# Designing a minibinder against FlgB

The target is the flagellar basal body rod protein FlgB from Betaproteobacteria.

Target sequence: MIEKTEAVTTQMLKLALDAASLNHEAIANNIANVNTPGYAPVRVNFDEQLAGLRETLEQGGRVKADMLAGIQPVFEREATPVDIESDRTAALDMETAKLAQNTVHYEALLKVAGMRMSMVNSAINEGKR

Starting binder: MDDDEDDESMKKIRKIVQMFEKLLRAMYKNDKDPKEYKKEFQKLMKAFKGLDPDDQEKVLELMILVILEIAIMID

The predicted pose of the binder on its target:
Amino acid sequence: MIEKTEAVTTQMLKLALDAASLNHEAIANNIANVNTPGYAPVRVNFDEQLAGLRETLEQGGRVKADMLAGIQPVFEREATPVDIESDRTAALDMETAKLAQNTVHYEALLKVAGMRMSMVNSAINEGKR
Amino acid sequence: MDDDEDDESMKKIRKIVQMFEKLLRAMYKNDKDPKEYKKEFQKLMKAFKGLDPDDQEKVLELMILVILEIAIMID
């Protein structure tokens, strides 16, 4: 029965890791299909649900678990295929850059997880439950 | 709250989150030596550890949100 504040931060980390995993899959699909005629690239989207979280936090409020329960990343297919051959090289370059960026985001999430661990270790050392 | 202490807490929180966002964007551009990224993160960690636990949790929530907004994109 000790999962209130940690559950929210843990849920946010899990949401972000799931989003990064979906983003990796989207990029991998786009790369694998860069030469597929009629293929429209995929991207990850949250349908603007993150804006409410930002507003709450900027006003000094706290995120609650029920706010997170309705948020999930989803695949969205772009409306327009990349069918022009010269544009396929540019699309591949762009997707490769996105893959490198996604690695940076995983590293950033690992650093946030380490910061959370540091916070937990400090609380344990001070004798708090 | 309308308390001055709450305003000062949010100023510290925003400053740390801004440091994080700048670091993240620099990592995107790959414009610094990896050792310099570690130095910048260590400065961020010092500031983070100086916050009380409630403010630390707010920083973590905002940092995760920054990652989501920049990396995964709602654009």
């Amino acid at each position: 029965m000790i999962e209130k504040t940690e559950a929210v931060t843990t849920q946010m980390l899990k949401l972000a890791l799931d989003a990064a995993s979906l983003n990796h899959e989207a990029i991998a699909n786009n790369i694998a299909n860069v030469n597929t005629p009629g293929y429209a690239p995929v991207r990850v989207n949250f349908d603007e649900q993150l804006a409410g979280l930002r507003e709450t936090l900027e006003q000094g409020g706290r995120v609650k678990a029920d706010m997170l329960a309705g948020i999930q990343p989803v695949f969205e297919r772009e409306a327009t295929p990349v069918d022009i051959e010269s544009d396929r090289t540019a699309a591949l370059d762009m997707e490769t850059a996105k893959l490198a960026q996604n690695t940076v985001h995983y590293e950033a999430l690992l650093k946030v997880a380490g910061m959370r661990m540091s916070m937990v270790n400090s609380a344990i050392n001070e004798g708090k439950r | 709250m309308d308390d001055d202490e709450d305003d000062e807490s949010m100023k510290k929180i925003r400053k740390i989150v801004q440091m994080f966002e700048k670091l993240l964007r620099a990592m995107y551009k790959n414009d610094k030596d990896p050792k310099e990224y570690k130095k910048e993160f260590q400065k961020l960690m010092k500031a983070f550890k100086g916050l009380d636990p409630d403010d630390q949790e707010k920083v973590l929530e905002l940092m995760i949100l920054v990652i989501l907004e920049i990396a995964i994109m709602i654009d």

All structures and binding outcomes here come from computational predictions, not measurements.

## Trial 1: I74→S

Would you expect the binder replacement I74→S to destabilise the complex relative to the baseline, the best design so far?

Prediction: No, stability likely stays about the same. Neither isoleucine nor serine at this loop position keeps a steady hold on the target. The starting design remains the baseline.

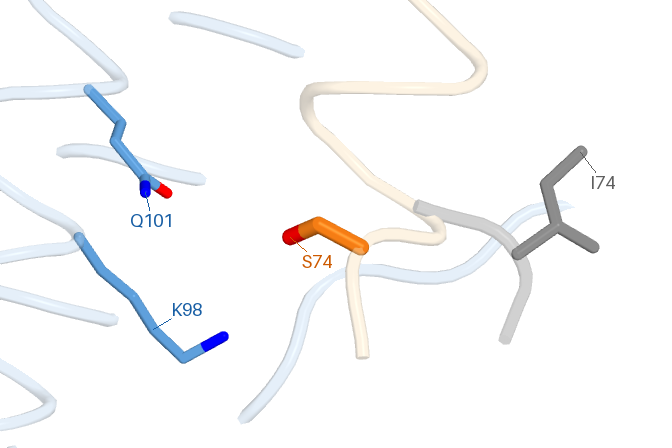
I74→S near target K98 and Q101, with the old binder overlaid on the new pose (old side chain gray, new orange, target residues blue). Here and below, any dashes link polar atoms that lie close in one sampled model; a bond that most other predictions lack is treated as absent in the text.

## Trial 2: M45→Y, K49→H and I74→K

Does this variant retain less affinity than the baseline?

Prediction: No, it retains about the same. In the binder's second helix, tyrosine rests on target M115 just as methionine does. Binder K49 only grazes the target, and neither H49 nor K74 engages it steadily. The baseline stands.

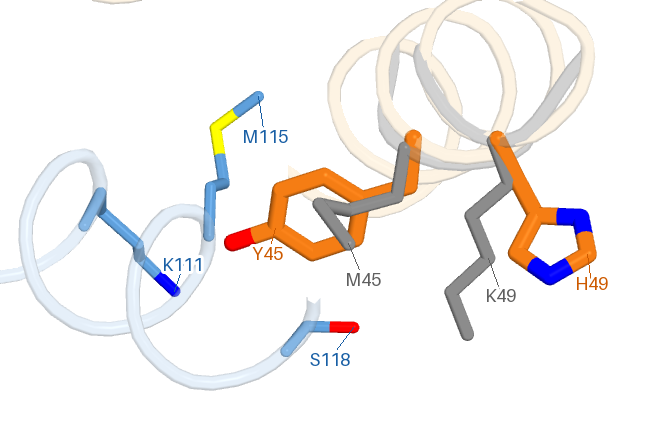
M45→Y and K49→H beside target K111, M115 and S118.

## Trial 3: E61→Q and A71→V

With these replacements in its third helix, would the binder hold on more firmly?

Prediction: No, about as firmly as before. Binder Q61, being uncharged, trades glutamate's salt bridge with target R62 for a hydrogen bond to target T9. Valine, like alanine, reaches only target H105. Neither replacement is kept.

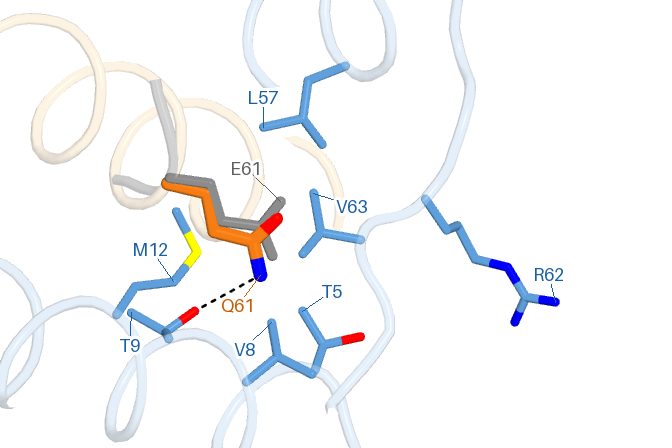
E61→Q among target T9, M12, L57 and R62.

## Trial 4: E57→L, K58→T and E61→Q

Is the interaction likely to be reinforced by these third-helix replacements?

Prediction: No, it is likely left as is. Both binder salt bridges to target R62 disappear, as does the hydrogen bond from binder K58 to the backbone of target G60. New contacts may compensate: the leucine reaches target T5 and E6, and the glutamine bonds to target T9. The baseline is unchanged.

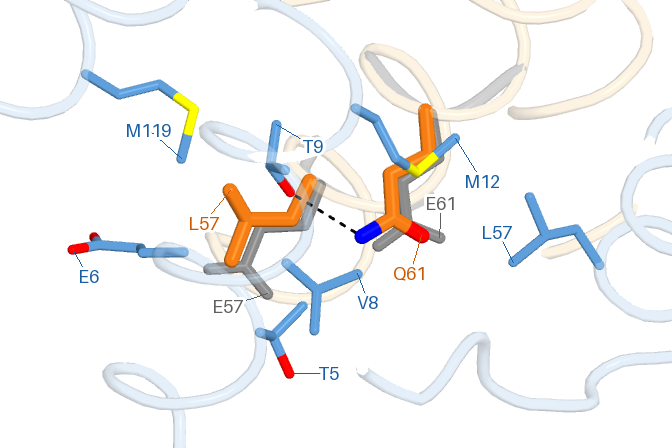
E61→Q and E57→L with target T5, E6, T9 and M119.

## Trial 5: L60→K

Would you expect L60→K, in the binder's third helix, to destabilise the complex?

Prediction: Yes, it is likely destabilised severely. Leucine nestles against target T9, M115 and R116, whereas lysine touches T9 and V112. Binder Q56 and E57 also lose target M119. A positive charge probably suits this largely nonpolar patch poorly, especially beside an arginine. Leucine stays.

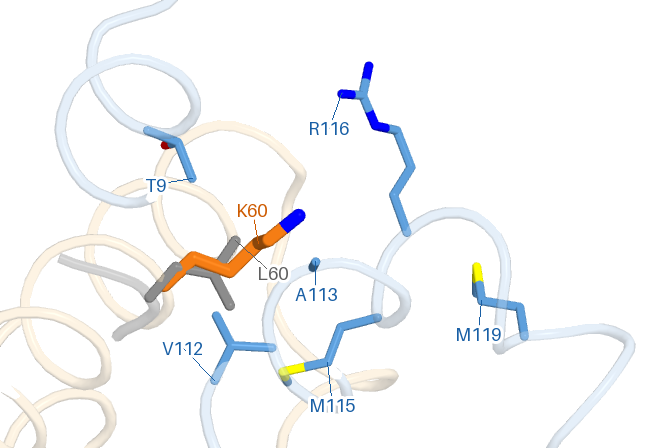
L60→K near target T9, V112, M115 and R116.

## Trial 6: Y28→H

Does Y28→H, in the binder's first helix, leave it with less affinity?

Prediction: No, it retains about the same. Histidine gives up target V104 but preserves tyrosine's contact with target Q101 and its hydrogen bond to target H105. A smaller polar ring seems sufficient, though the baseline keeps tyrosine.

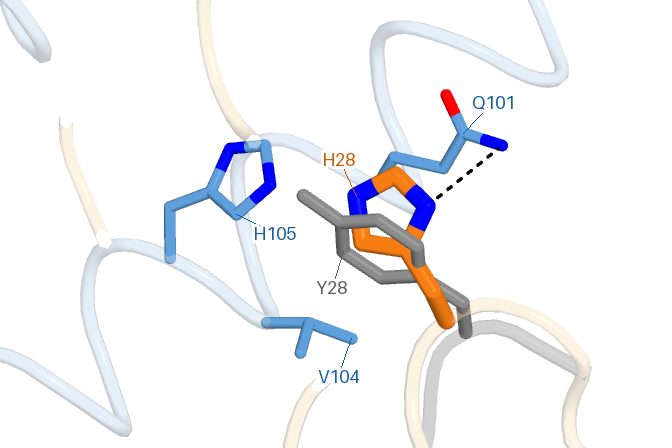
Y28→H facing target Q101, V104 and H105.

## Trial 7: Q56→L

Given Q56→L in its third helix, would the binder grip more firmly?

Prediction: No, less firmly. Both side chains lie against target M119. Binder L44 loses target M115, but that also happens harmlessly in trial 1, so the contacts do not explain the decline. Glutamine stays.

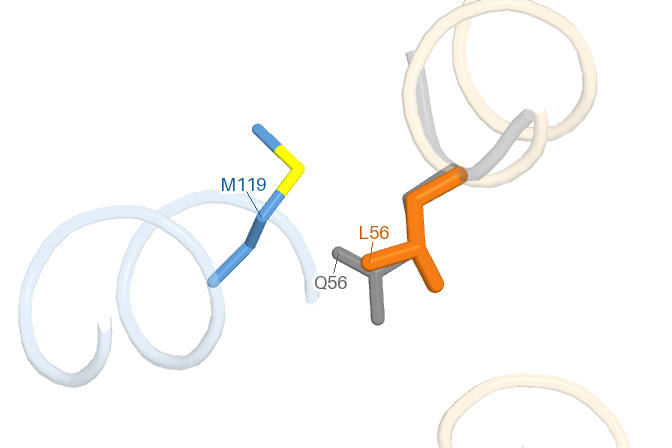
Q56→L next to target M119.

## Trial 8: F20→Y and L68→F

Are these replacements likely to reinforce the interaction?

Prediction: No, it is likely undermined badly, and no reliable bound arrangement emerges. In the baseline, binder F20 skims target A108 and V112, while binder L68 fits against target A16, F46 and L50. Either the added hydroxyl or the bulkier ring could be responsible. Both are discarded.

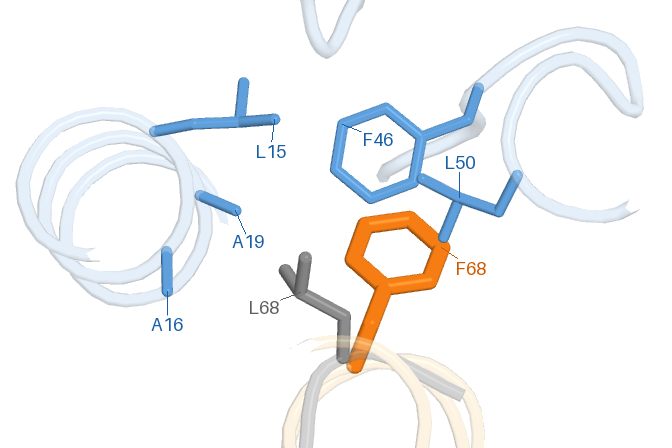
L68→F near target A16, F46 and L50, with the variant overlaid on the earlier design's pose.

## Trial 9: Y28→L and P53→M

Would you expect this pair to destabilise the complex?

Prediction: Yes, likely by a large margin. The binder shifts on the target. Its L28 touches target H105 and A108 but cannot form tyrosine's hydrogen bond, while its M53, in the third helix, reaches target I2. Losing that bond may matter, although the two effects cannot be separated. The baseline stands.

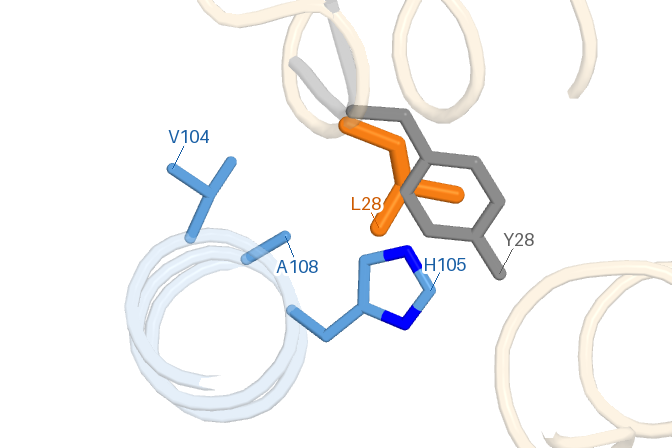
Y28→L near target V104, H105 and A108, with the old binder overlaid on the new pose.

## Trial 10: A71→I

Does the A71→I variant retain less affinity than the baseline?

Prediction: No, it holds more. Alanine touches only target H105, while isoleucine also reaches A19, A20 and N23 on another target helix. It probably fills a gap that the shorter valine of trial 3 does not span. This variant becomes the baseline.

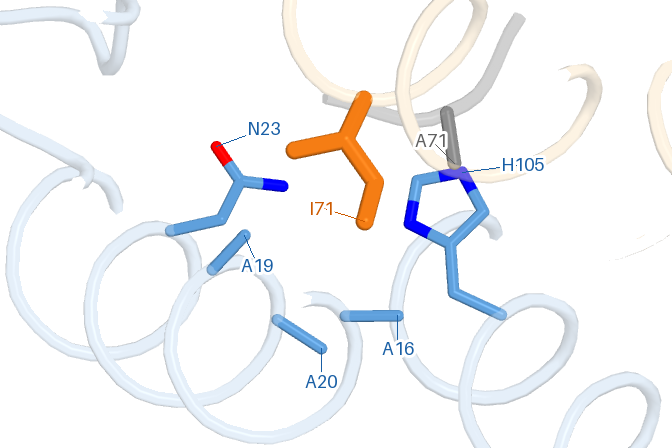
A71→I among target A19, A20, N23 and H105.

## Trial 11: I70→K and D75→Q

With these replacements near its C-terminus, would the binder hold on more firmly?

Prediction: Yes, more firmly. Binder position 70 only brushes target H105 either way, and position 75 has no lasting partner. Elsewhere, binder F20 settles onto target A108. The contacts offer no clear explanation, and neither replacement can be credited alone. Both join the baseline.

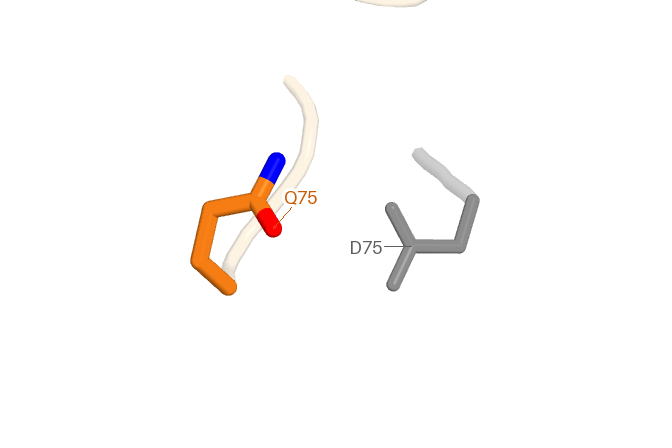
D75→Q, with the old binder overlaid on the new pose and no target residue close enough to draw.

## Trial 12: E61→Q

Is the interaction likely to be reinforced by E61→Q on this new baseline?

Prediction: No, it is likely left as is. Glutamine gives up the salt bridge to target R62 and a hydrogen bond to the backbone of target V63, but bonds to target T9 and still touches target M12 and L57. The exchange appears even, and glutamate stays.

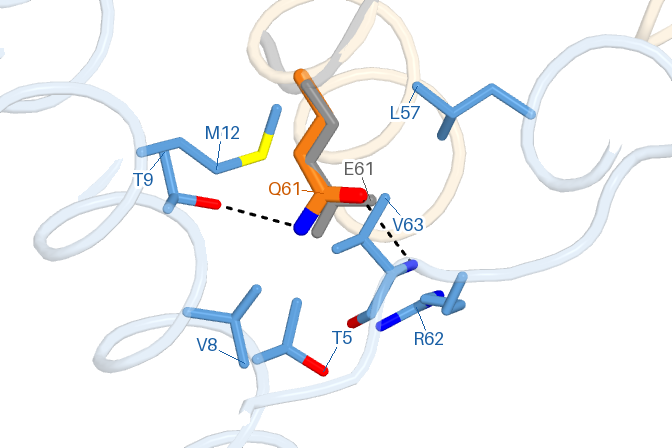
E61→Q with target T9, M12, R62 and V63.

## Trial 13: K58→M, L68→M and I74→S

Would you expect these three replacements to destabilise the complex?

Prediction: No, stability likely stays about the same. Binder M58 lies against target L57, G60 and R62 without lysine's hydrogen bond. Binder M68 keeps target L15, A16 and F46 and adds L50, suggesting that a flexible nonpolar chain fits here. The serine makes only glancing contacts. None is adopted.

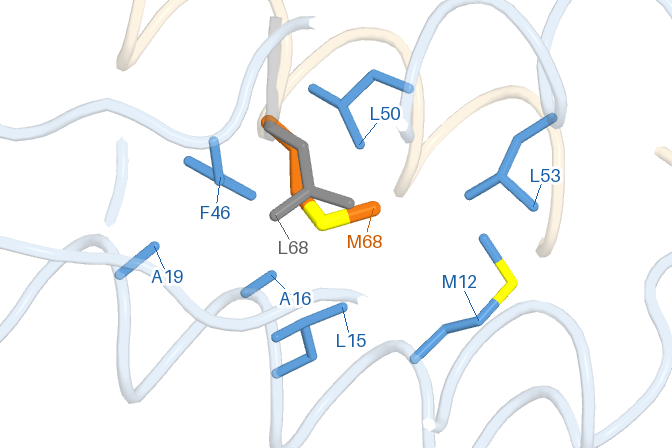
L68→M against target L15, A16, F46 and L50.

## Trial 14: Y37→I, P53→M and E57→L

Does this variant retain less affinity than the baseline?

Prediction: No, it holds more. Binder M53 meets target I2 and M119, where proline barely reaches M119. Binder L57 trades glutamate's hydrogen bond to target T9 for contact with target T5. In the second helix, binder I37 grazes target K111, and binder K32 gains a salt bridge to target E107.

Broader nonpolar coverage may help, but no single replacement earns the credit. All three enter the baseline. The presence of P53→M here also makes Y28→L the likelier culprit in trial 9.

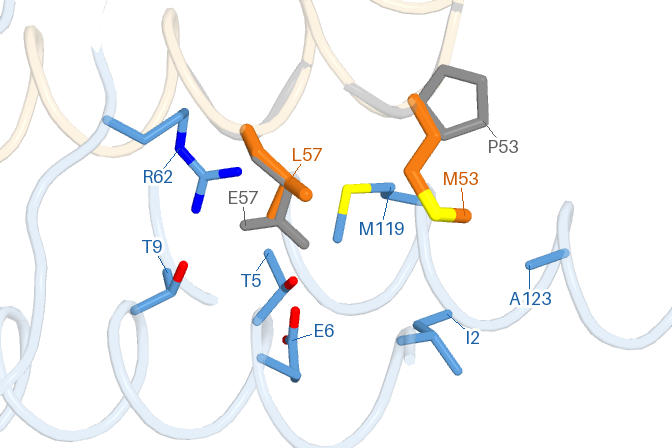
E57→L and P53→M near target I2, T5 and M119.

## Trial 15: F48→S, L68→F and I74→T

Would the binder grip more firmly with these replacements?

Prediction: No, less firmly. In the binder's second helix, the small serine hardly reaches target M115 and M119, which phenylalanine covers. Binder F68 adds target A19 and L50, while binder T74 loses isoleucine's contact with target R43. The exposed methionines may be costly, though L68→F also appears in the weakened variant of trial 8. The baseline stands.

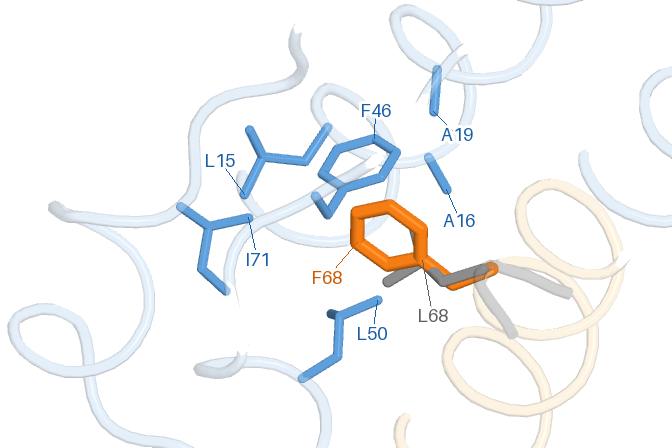
L68→F among target L15, A16, A19, F46 and L50.

## Trial 16: Y28→E and E61→Q

Is this pair likely to reinforce the interaction?

Prediction: No, it is likely left as is. Binder E28 loses the ring's packing yet still hydrogen-bonds to target H105, and binder Q61 again turns to target T9. Tyrosine, histidine and glutamate all make the H105 bond, which suggests it matters more than the ring. Neither replacement is kept.

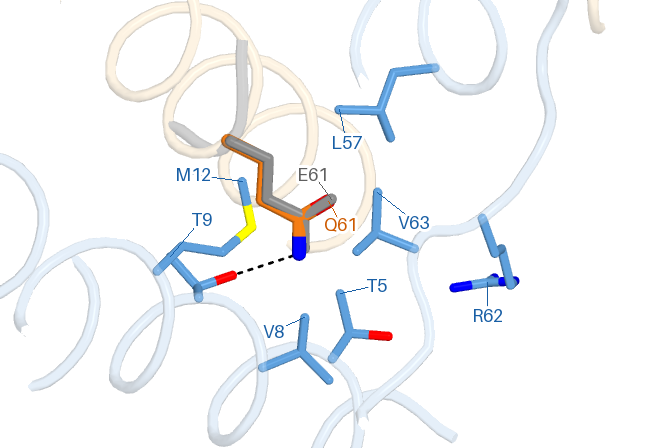
E61→Q beside target T9, M12 and R62.

## Trial 17: Q56→M

Would you expect Q56→M to destabilise the complex?

Prediction: No, stability likely stays about the same. Methionine rests on target M119 as glutamine does. Both are flexible and unbranched, unlike the leucine of trial 7, so shape may count for more than polarity here. The baseline keeps glutamine.

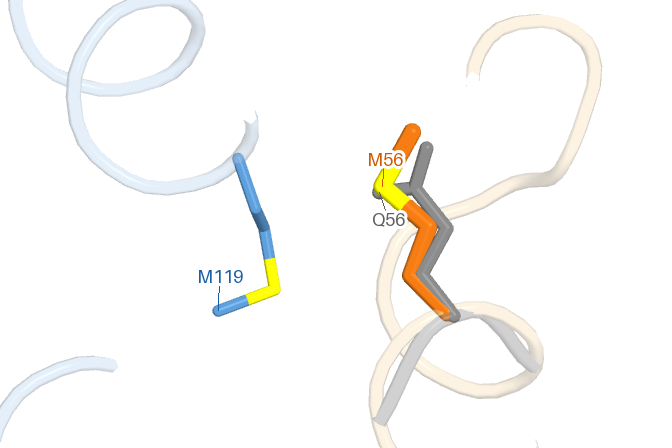
Q56→M next to target M119.

## Trial 18: E61→Q

Does E61→Q alone leave the current baseline with less affinity?

Prediction: No, it retains about the same. Glutamine loses the salt bridge to target R62, but hydrogen-bonds to both target T9 and the backbone of target V63. The charge again seems dispensable, and the baseline is unchanged.

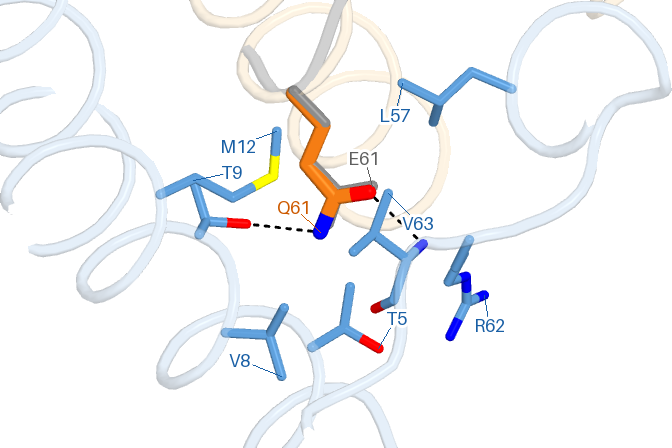
E61→Q among target T9, M12, R62 and V63.

## Trial 19: I37→V, K58→Q and L65→F

With these replacements, would the binder hold on more firmly?

Prediction: No, about as firmly as before. Binder V37 still grazes target K111, and binder Q58 preserves the bond to the backbone of target G60. In the third helix, binder F65 keeps target L53, R54 and L57 but loses L50, so its bulk apparently buys nothing. None is adopted.

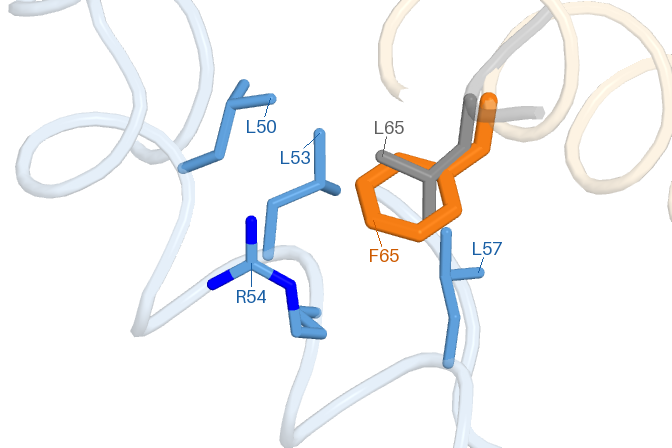
L65→F near target L50, L53, R54 and L57.

## The best design

The variant from trial 14 is best overall, carrying Y37→I, P53→M, E57→L, I70→K, A71→I and D75→Q. It is predicted to bind far better than the starting design, with a confidently modelled interface.

Final binder: MDDDEDDESMKKIRKIVQMFEKLLRAMYKNDKDPKEIKKEFQKLMKAFKGLDMDDQLKVLELMILVILEKIIMIQ

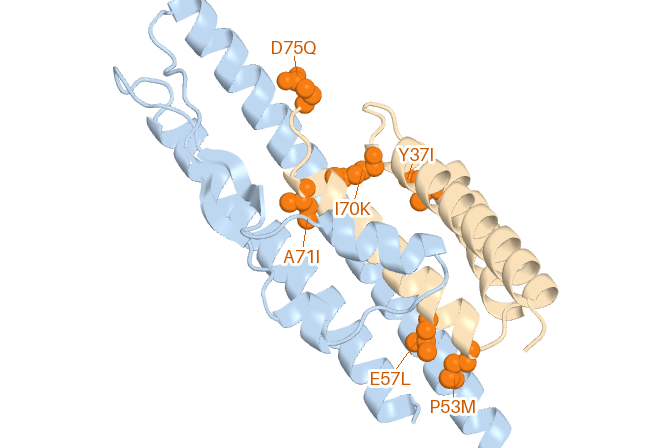
The final complex, with the target pale blue, the binder pale orange and side chains that differ from the start as orange spheres.

## What FlgB wants from a binder

The predictions favor a largely nonpolar face on the binder's third helix. Binder L60, M63, I64, L65, I67 and L68 cover a target surface that includes M12, A16, L57, V112 and M115. Isoleucine at binder position 71, reaching target A19, A20 and N23, gives the only gain traced to a single replacement. Binder F48 covers target M115 and M119, and binder M53 and L57 extend the interface to target I2 and T5, though these two help only as part of a group.

Among polar contacts, the predictions favor a hydrogen-bond partner for target H105 at binder position 28, and accept glutamate or glutamine at 61. They argue against lysine at binder position 60 and leucine at 56. Less certainly, because these come with other replacements, they advise avoiding leucine at 28, tyrosine at 20, serine at 48 and phenylalanine at 68.